A helical surface that mixes greasy side chains with charged and polar ones sets a binder two tasks at once: cover the greasy patches closely, and leave no buried polar group without a partner. Here the surface belongs to a DUF3077 domain-containing protein from Gammaproteobacteria, and the binder is a nanobody.

Target sequence: MALFAVQGDVPFEQAFSELSVMLGCIRHLTTEAEMENDRQAGSAARILSGLAKALIDDMELGLRKALVSHK

Starting nanobody: QVQLQESGGGLEQPGGSLRLSCATSGVDLNRNLVGWYRQAPGKQRELVATFVGASIKIYADFVEGRFTISRDNAKNTVYLQMNGLRPEDTAVYYCHAGLLDRRDDSFSSYWGQGTQVTVSS

Predicted starting complex, target first:
Amino acid sequence: MALFAVQGDVPFEQAFSELSVMLGCIRHLTTEAEMENDRQAGSAARILSGLAKALIDDMELGLRKALVSHK
Amino acid sequence: QVQLQESGGGLEQPGGSLRLSCATSGVDLNRNLVGWYRQAPGKQRELVATFVGASIKIYADFVEGRFTISRDNAKNTVYLQMNGLRPEDTAVYYCHAGLLDRRDDSFSSYWGQGTQVTVSS
Repeated sequence: MALFAVQGDVPFEQAFSELSVMLGCIRHLTTEAEMENDRQAGSAARILSGLAKALIDDMELGLRKALVSHK
Repeated sequence: QVQLQESGGGLEQPGGSLRLSCATSGVDLNRNLVGWYRQAPGKQRELVATFVGASIKIYADFVEGRFTISRDNAKNTVYLQMNGLRPEDTAVYYCHAGLLDRRDDSFSSYWGQGTQVTVSS
């Protein structure tokens, strides 16, 4: 999934905002899993955390590419 | 304030279809957790499907590709298309919004009144 354009600072601002939303939702889902014994919320949190990890890894690759291009 | 109103439930035969709607107000669909839970008699309420922010969709494992969550941002409405209905899908389906406060990291859950889905042979 190529949600990011590797150019300048604009894509990173959008990516940071999306990551912030994802982490907040993970916190909500884990709270529901713990407090309400909702197994499906726990599974959703696990899935979402994997997506968040993929997003930040893509951001890291984009940053390295931008820095190399700026030499 | 936050308001959630479900509609579209009803009685169906196994294999049938229903489309649930949730009209929302006071919720930014692009920045919050908004979706569907269900509760069958004598069971705990459980997540069915939800949007996470702008584009991420997550489904419970029991959905098995039969349900599709979607939304219309211009109408502030979230939908659940339910196909291949089974008797075990019989439940009250609730629209849920989990709102994030970006500054103080607090959460609030909001629930609609629910819409009954009954699947009988």

Every structure and outcome below is a model's prediction, untested by experiment. Residues are numbered sequentially along each chain, not by an antibody scheme. Each mutant carries one mutation in the nanobody and is compared with the parent, the best design so far.

## Threonine at 102

What does R102→T in CDR3 do? It brings a large predicted loss. R102 has no steady contact with the target, yet the mutant cannot be placed with confidence. The contacts do not explain this, though the arginine's charge or its influence on the loop may matter.

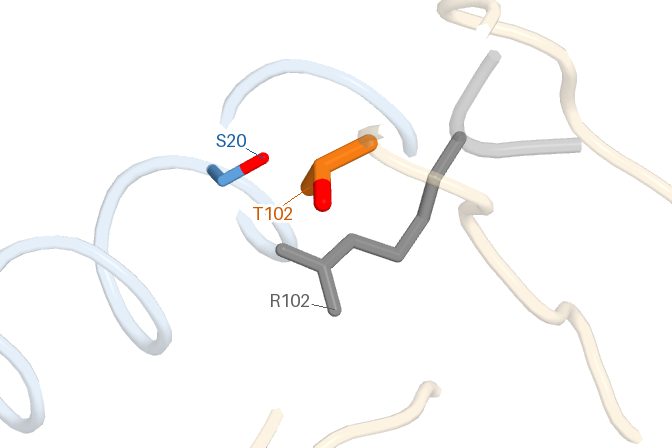
R102→T near the target's S20, with the old side chain in gray, the new one in orange and target residues in blue. Here and below, any dashes link polar atoms that lie close in one sampled model; the text counts only contacts that most of the models share.

## Aspartate at 32

How does N32→D in CDR1 fare? The predicted loss is large. N32 only grazes the target's C25, and the mutant has no reliable binding pose. Aspartate is nearly the same shape as asparagine, so the added charge or the missing hydrogen-bond donor is the likelier cause.

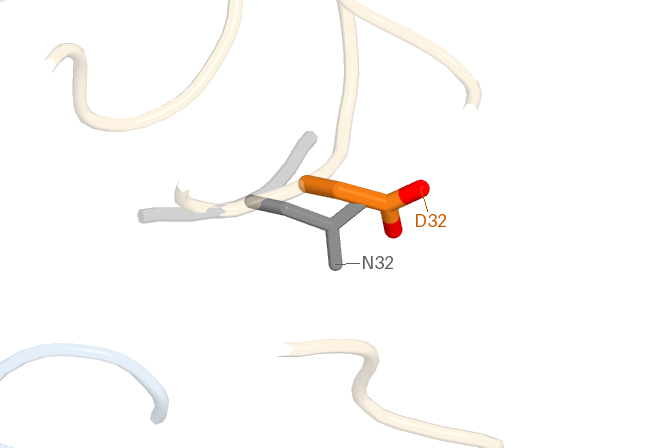
N32→D, with no target residue close enough to be drawn.

## Tryptophan at 98

What follows from G98→W in CDR3? A large loss is predicted. The glycine brushes the target's H28, while with tryptophan no dependable complex emerges. There is probably too little room here for a side chain.

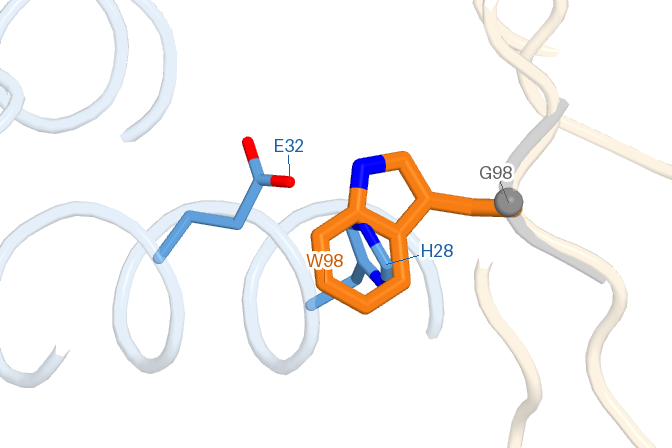
G98→W laid onto the parent's pose, beside the target's H28 and E32.

## Leucine at 58

Does I58→L in CDR2 matter? The prediction is essentially unchanged, and the parent stays. Leucine keeps isoleucine's contacts with the target's A44 and L48 and adds I47, but the binder's Y37 loses its hydrogen bond and packing with the target's E32. The two effects may cancel.

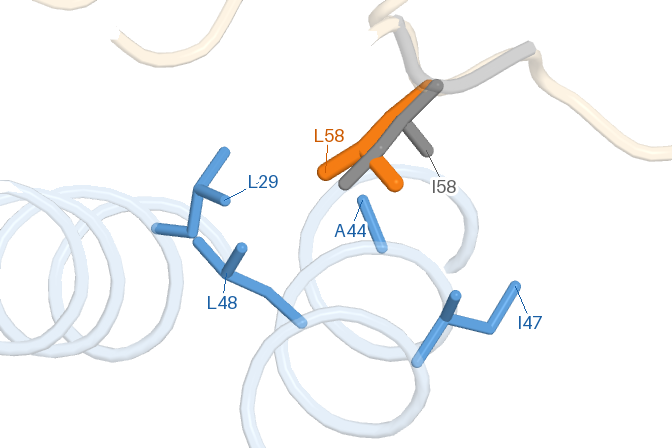
I58→L among the target's L29, A44, I47 and L48.

## Phenylalanine at 33

What comes of L33→F in CDR1? The result is a predicted loss. L33 nestles against the target's C25, H28 and L29, whereas the mutant has no trustworthy pose. Phenylalanine is also hydrophobic, so its broad, flat shape is the likely problem.

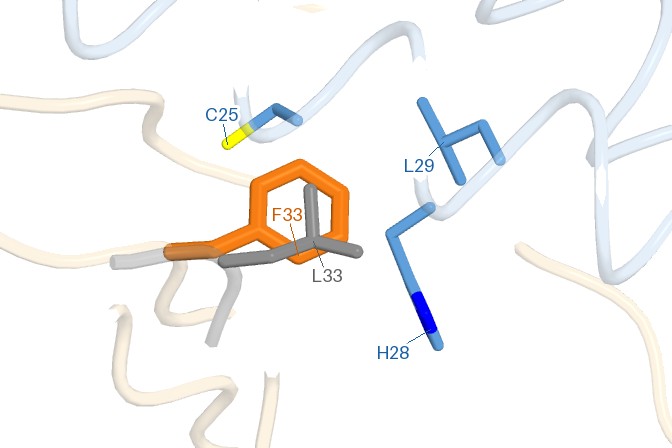
L33→F beside the target's C25, H28 and L29.

## Isoleucine at 52

How does the design respond to V52→I in CDR2? It suffers a large predicted loss. Valine rests on the target's C25 and L48, and with just one more carbon the complex can no longer be modelled confidently. This suggests a tight space.

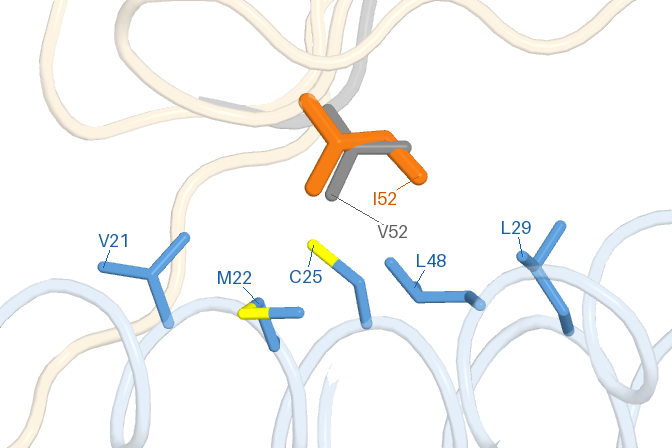
V52→I near the target's M22, C25 and L48.

## Threonine at 98

What about G98→T? This gives a large predicted loss. Glycine's light touch on the target's H28 gives way to an uncertain pose. Since threonine fails as tryptophan does, the loop may need either the empty space or the backbone freedom that glycine provides.

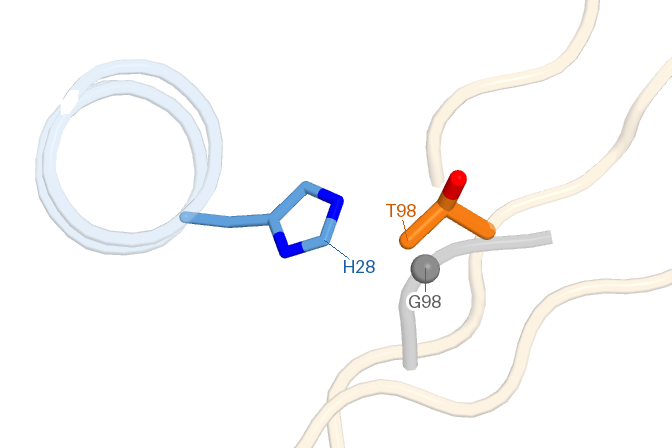
G98→T next to the target's H28.

## Valine at 100

What does L100→V in CDR3 bring? It yields a predicted gain, and this mutant becomes the parent. Leucine lies against the target's V21 and G24, while valine sits on G24 and C25. A glycine leaves the helix backbone exposed, and a shorter hydrophobic side chain may let the loop settle closer to it.

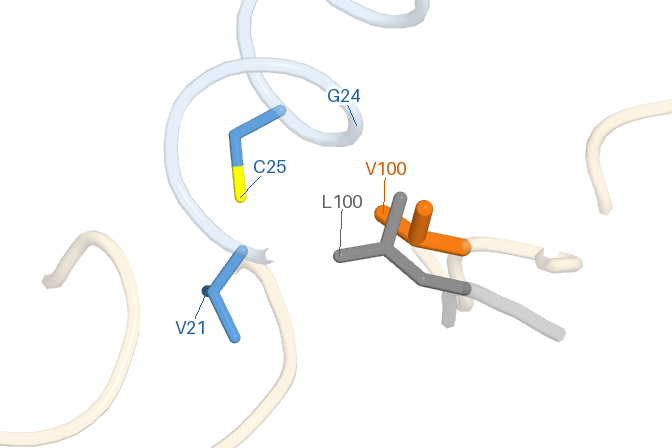
L100→V by the target's V21, G24 and C25.

## Isoleucine at 33

How does L33→I compare with the parent? A loss is predicted. Of leucine's three target partners, isoleucine keeps L29 and gives up C25 and H28. Elsewhere the binder's R102 gains a hydrogen bond to the target's S20 and the binder's D105 packs against the target's R27, but this does not compensate. With size unchanged, the position of the branch appears to matter.

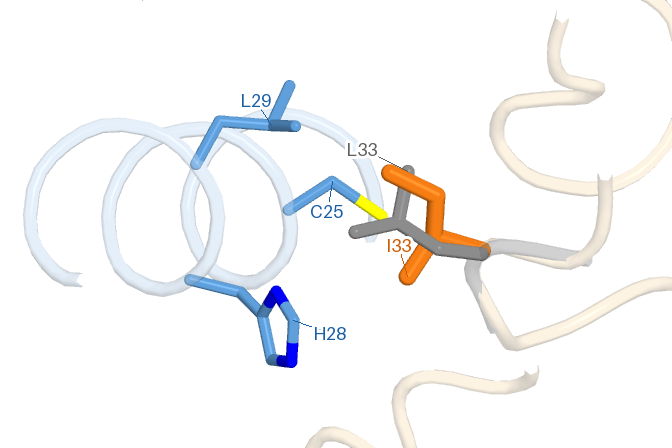
L33→I alongside the target's C25, H28 and L29.

## Glutamate at 104

What is the effect of D104→E in CDR3? The model predicts a large loss. In the parent, D104 hydrogen-bonds to the target's R27 through the backbone, and the mutant has no settled pose. Both charge and backbone are retained, so the contact offers little explanation. Aspartate may help hold the loop in shape.

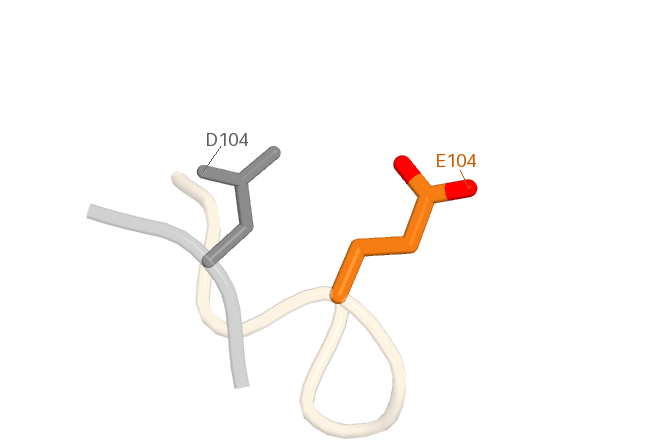
D104→E laid onto the parent's pose, with no target residue near enough to be drawn.

## Serine at 105

Where does D105→S in CDR3 lead? It leads to a large predicted loss. D105 forms a salt bridge with the target's R27, which neutral serine cannot do, and the mutant's placement becomes unreliable. The charge pair probably anchors this loop.

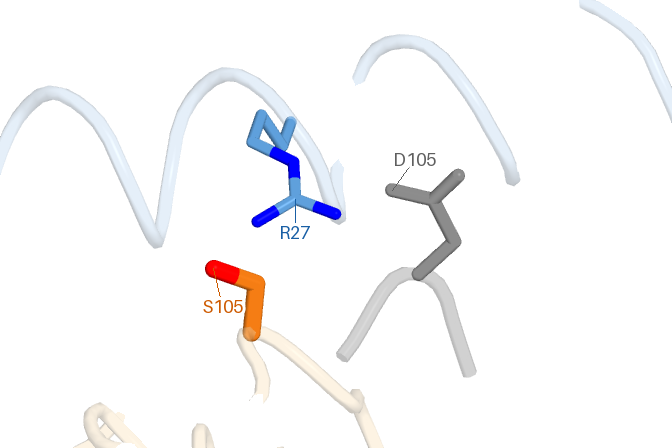
D105→S laid onto the parent's pose, next to the target's R27.

## Tyrosine at 56

How does I56→Y in CDR2 turn out? The outcome is a large predicted loss. Isoleucine leans on the target's M22 and L48, while no convincing pose is found with tyrosine. Its hydroxyl may be poorly suited to these greasy neighbours.

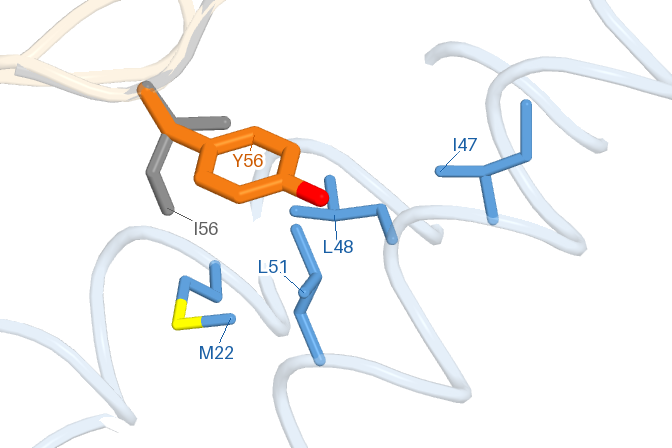
I56→Y laid onto the parent's pose, near the target's M22, I47, L48 and L51.

## Valine at 56

What happens with I56→V? Neither gain nor loss is predicted, so the parent is kept. Valine gives up the packing on the target's M22 and only skims L48 and L51. Close packing here seems dispensable, at least while the side chain stays nonpolar.

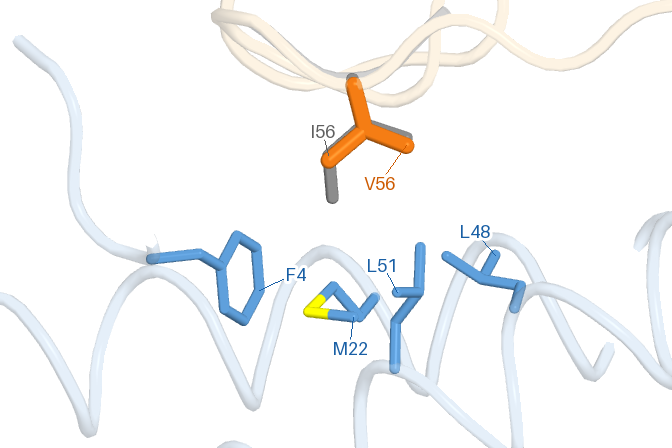
I56→V near the target's F4, M22, L48 and L51.

## Histidine at 56

And I56→H? It carries a large predicted loss. The parent's contacts with the target's M22 and L48 are replaced by a pose too uncertain to read. Like tyrosine, histidine brings polar atoms to a hydrophobic patch, where they may shed water without finding a partner.

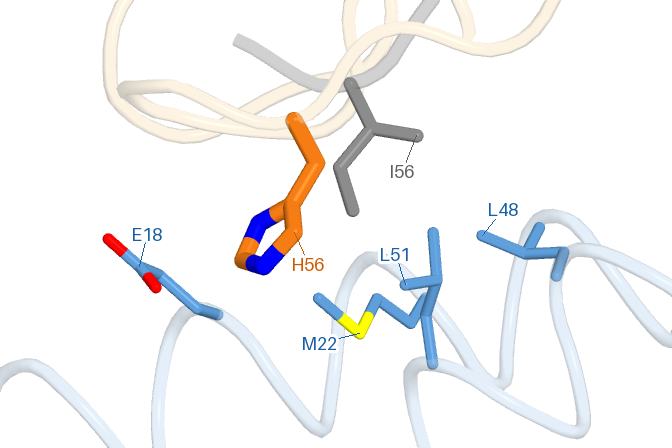
I56→H among the target's E18, M22, L48 and L51.

## Alanine at 52

What does V52→A do? A gain is predicted, and the mutation is carried forward alongside L100→V. Alanine keeps both of valine's contacts, the target's C25 and L48, and the binder's I56 now also reaches the target's L51. Taken with the isoleucine result, this suggests that less bulk at 52 lets CDR2 seat more closely.

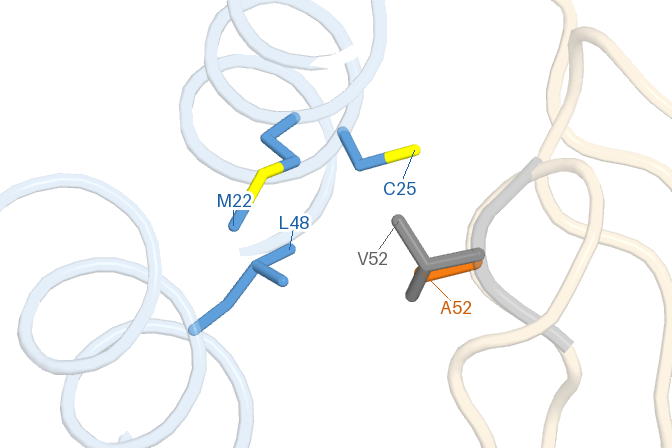
V52→A beside the target's M22, C25 and L48.

## Leucine at 107

How does F107→L in CDR3 perform? It earns a predicted gain and joins the parent. Phenylalanine packs against the target's H28 and T31, and leucine against R27 and H28. Three polar links appear: a salt bridge from the binder's R45 to the target's E32, and backbone hydrogen bonds from the binder's L99 and D105 to the target's H28 and R27, respectively.

Some packing is lost, as the binder's I58 leaves the target's L48 and the binder's V100 leaves C25 and H28. The smaller side chain may allow a shift that favors the polar links.

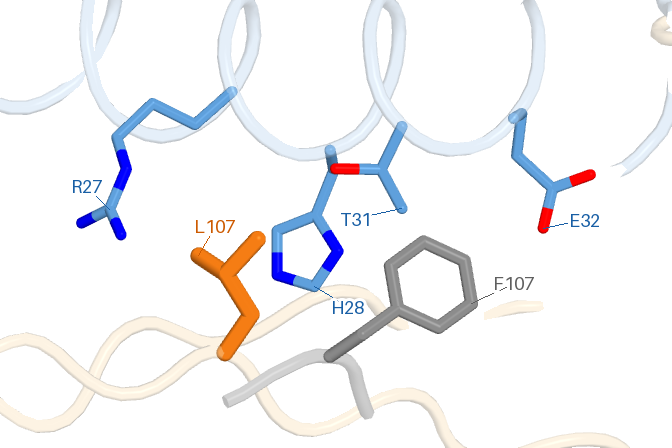
F107→L near the target's R27, H28, T31 and E32.

## Phenylalanine at 56

What results from I56→F? The predicted outcome is level with the parent, which is retained. The ring keeps the contacts with the target's M22, L48 and L51 and adds E18, while the binder's I58 regains the target's L48. The extra contacts bring no advantage. Still, a ring fits in this parent, which points to polarity more than size as the trouble with tyrosine and histidine.

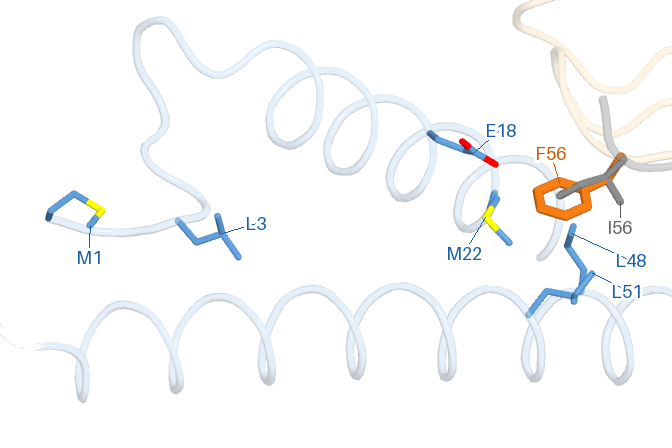
I56→F near the target's E18, M22, L48 and L51.

## Tyrosine at 33

What does L33→Y produce? The predicted loss is large. Tyrosine still meets the target's C25 and H28 but misses L29, and the binder's I56 loses the target's L51. Of the side chains tried here, only leucine is seen to reach all three partners, which again suggests that shape is decisive.

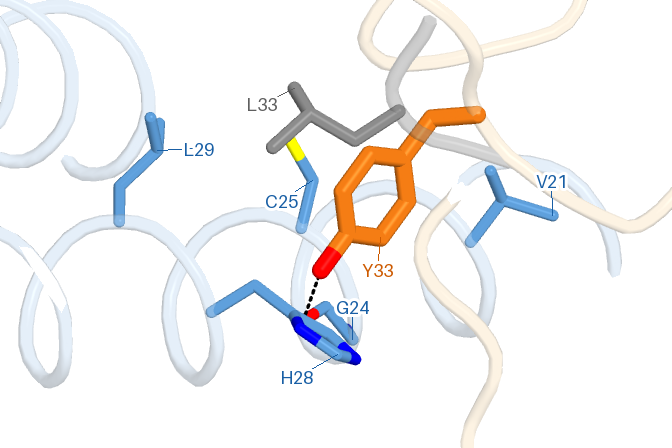
L33→Y by the target's C25, H28 and L29.

## What this target wants

The best design combines L100→V, V52→A and F107→L. It shows a large predicted gain over the start, and its interface is modelled with confidence.

Final nanobody: QVQLQESGGGLEQPGGSLRLSCATSGVDLNRNLVGWYRQAPGKQRELVATFAGASIKIYADFVEGRFTISRDNAKNTVYLQMNGLRPEDTAVYYCHAGLVDRRDDSLSSYWGQGTQVTVSS

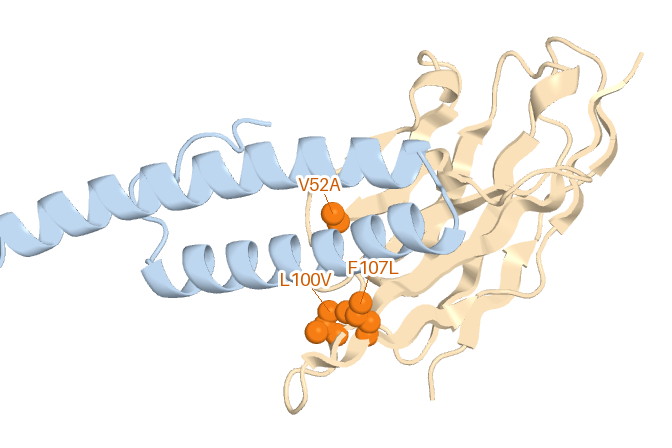
The final complex, with the target in pale blue, the binder in pale orange and the side chains that differ from the start as orange spheres.

The predictions favor compact hydrophobic side chains against the target's helices: alanine at binder position 52 on C25 and L48, valine at 100 on G24, and leucine at 107 on R27 and H28. Position 33 does best with leucine, spanning the target's C25, H28 and L29. Position 56, facing the target's M22, L48 and L51, accepts nonpolar side chains of varied size, and 58 takes isoleucine or leucine against A44.

Around this core, the predictions favor keeping aspartate at binder position 105 to pair with the target's R27. In the final model, the binder's R45 also pairs with the target's E32, its R31 and R102 hydrogen-bond to S17 and S20, and its framework residues L47, A60, D61 and F62 gather around Q40. Of these further contacts, only R102 is probed by mutation.

The predictions argue against extra bulk at 52, rings or isoleucine at 33, and polar rings at 56. They also favor leaving the binder's N32, G98, R102 and D104 alone, since every replacement tried there brings a large predicted loss even though the parent residue has little side-chain contact with the target.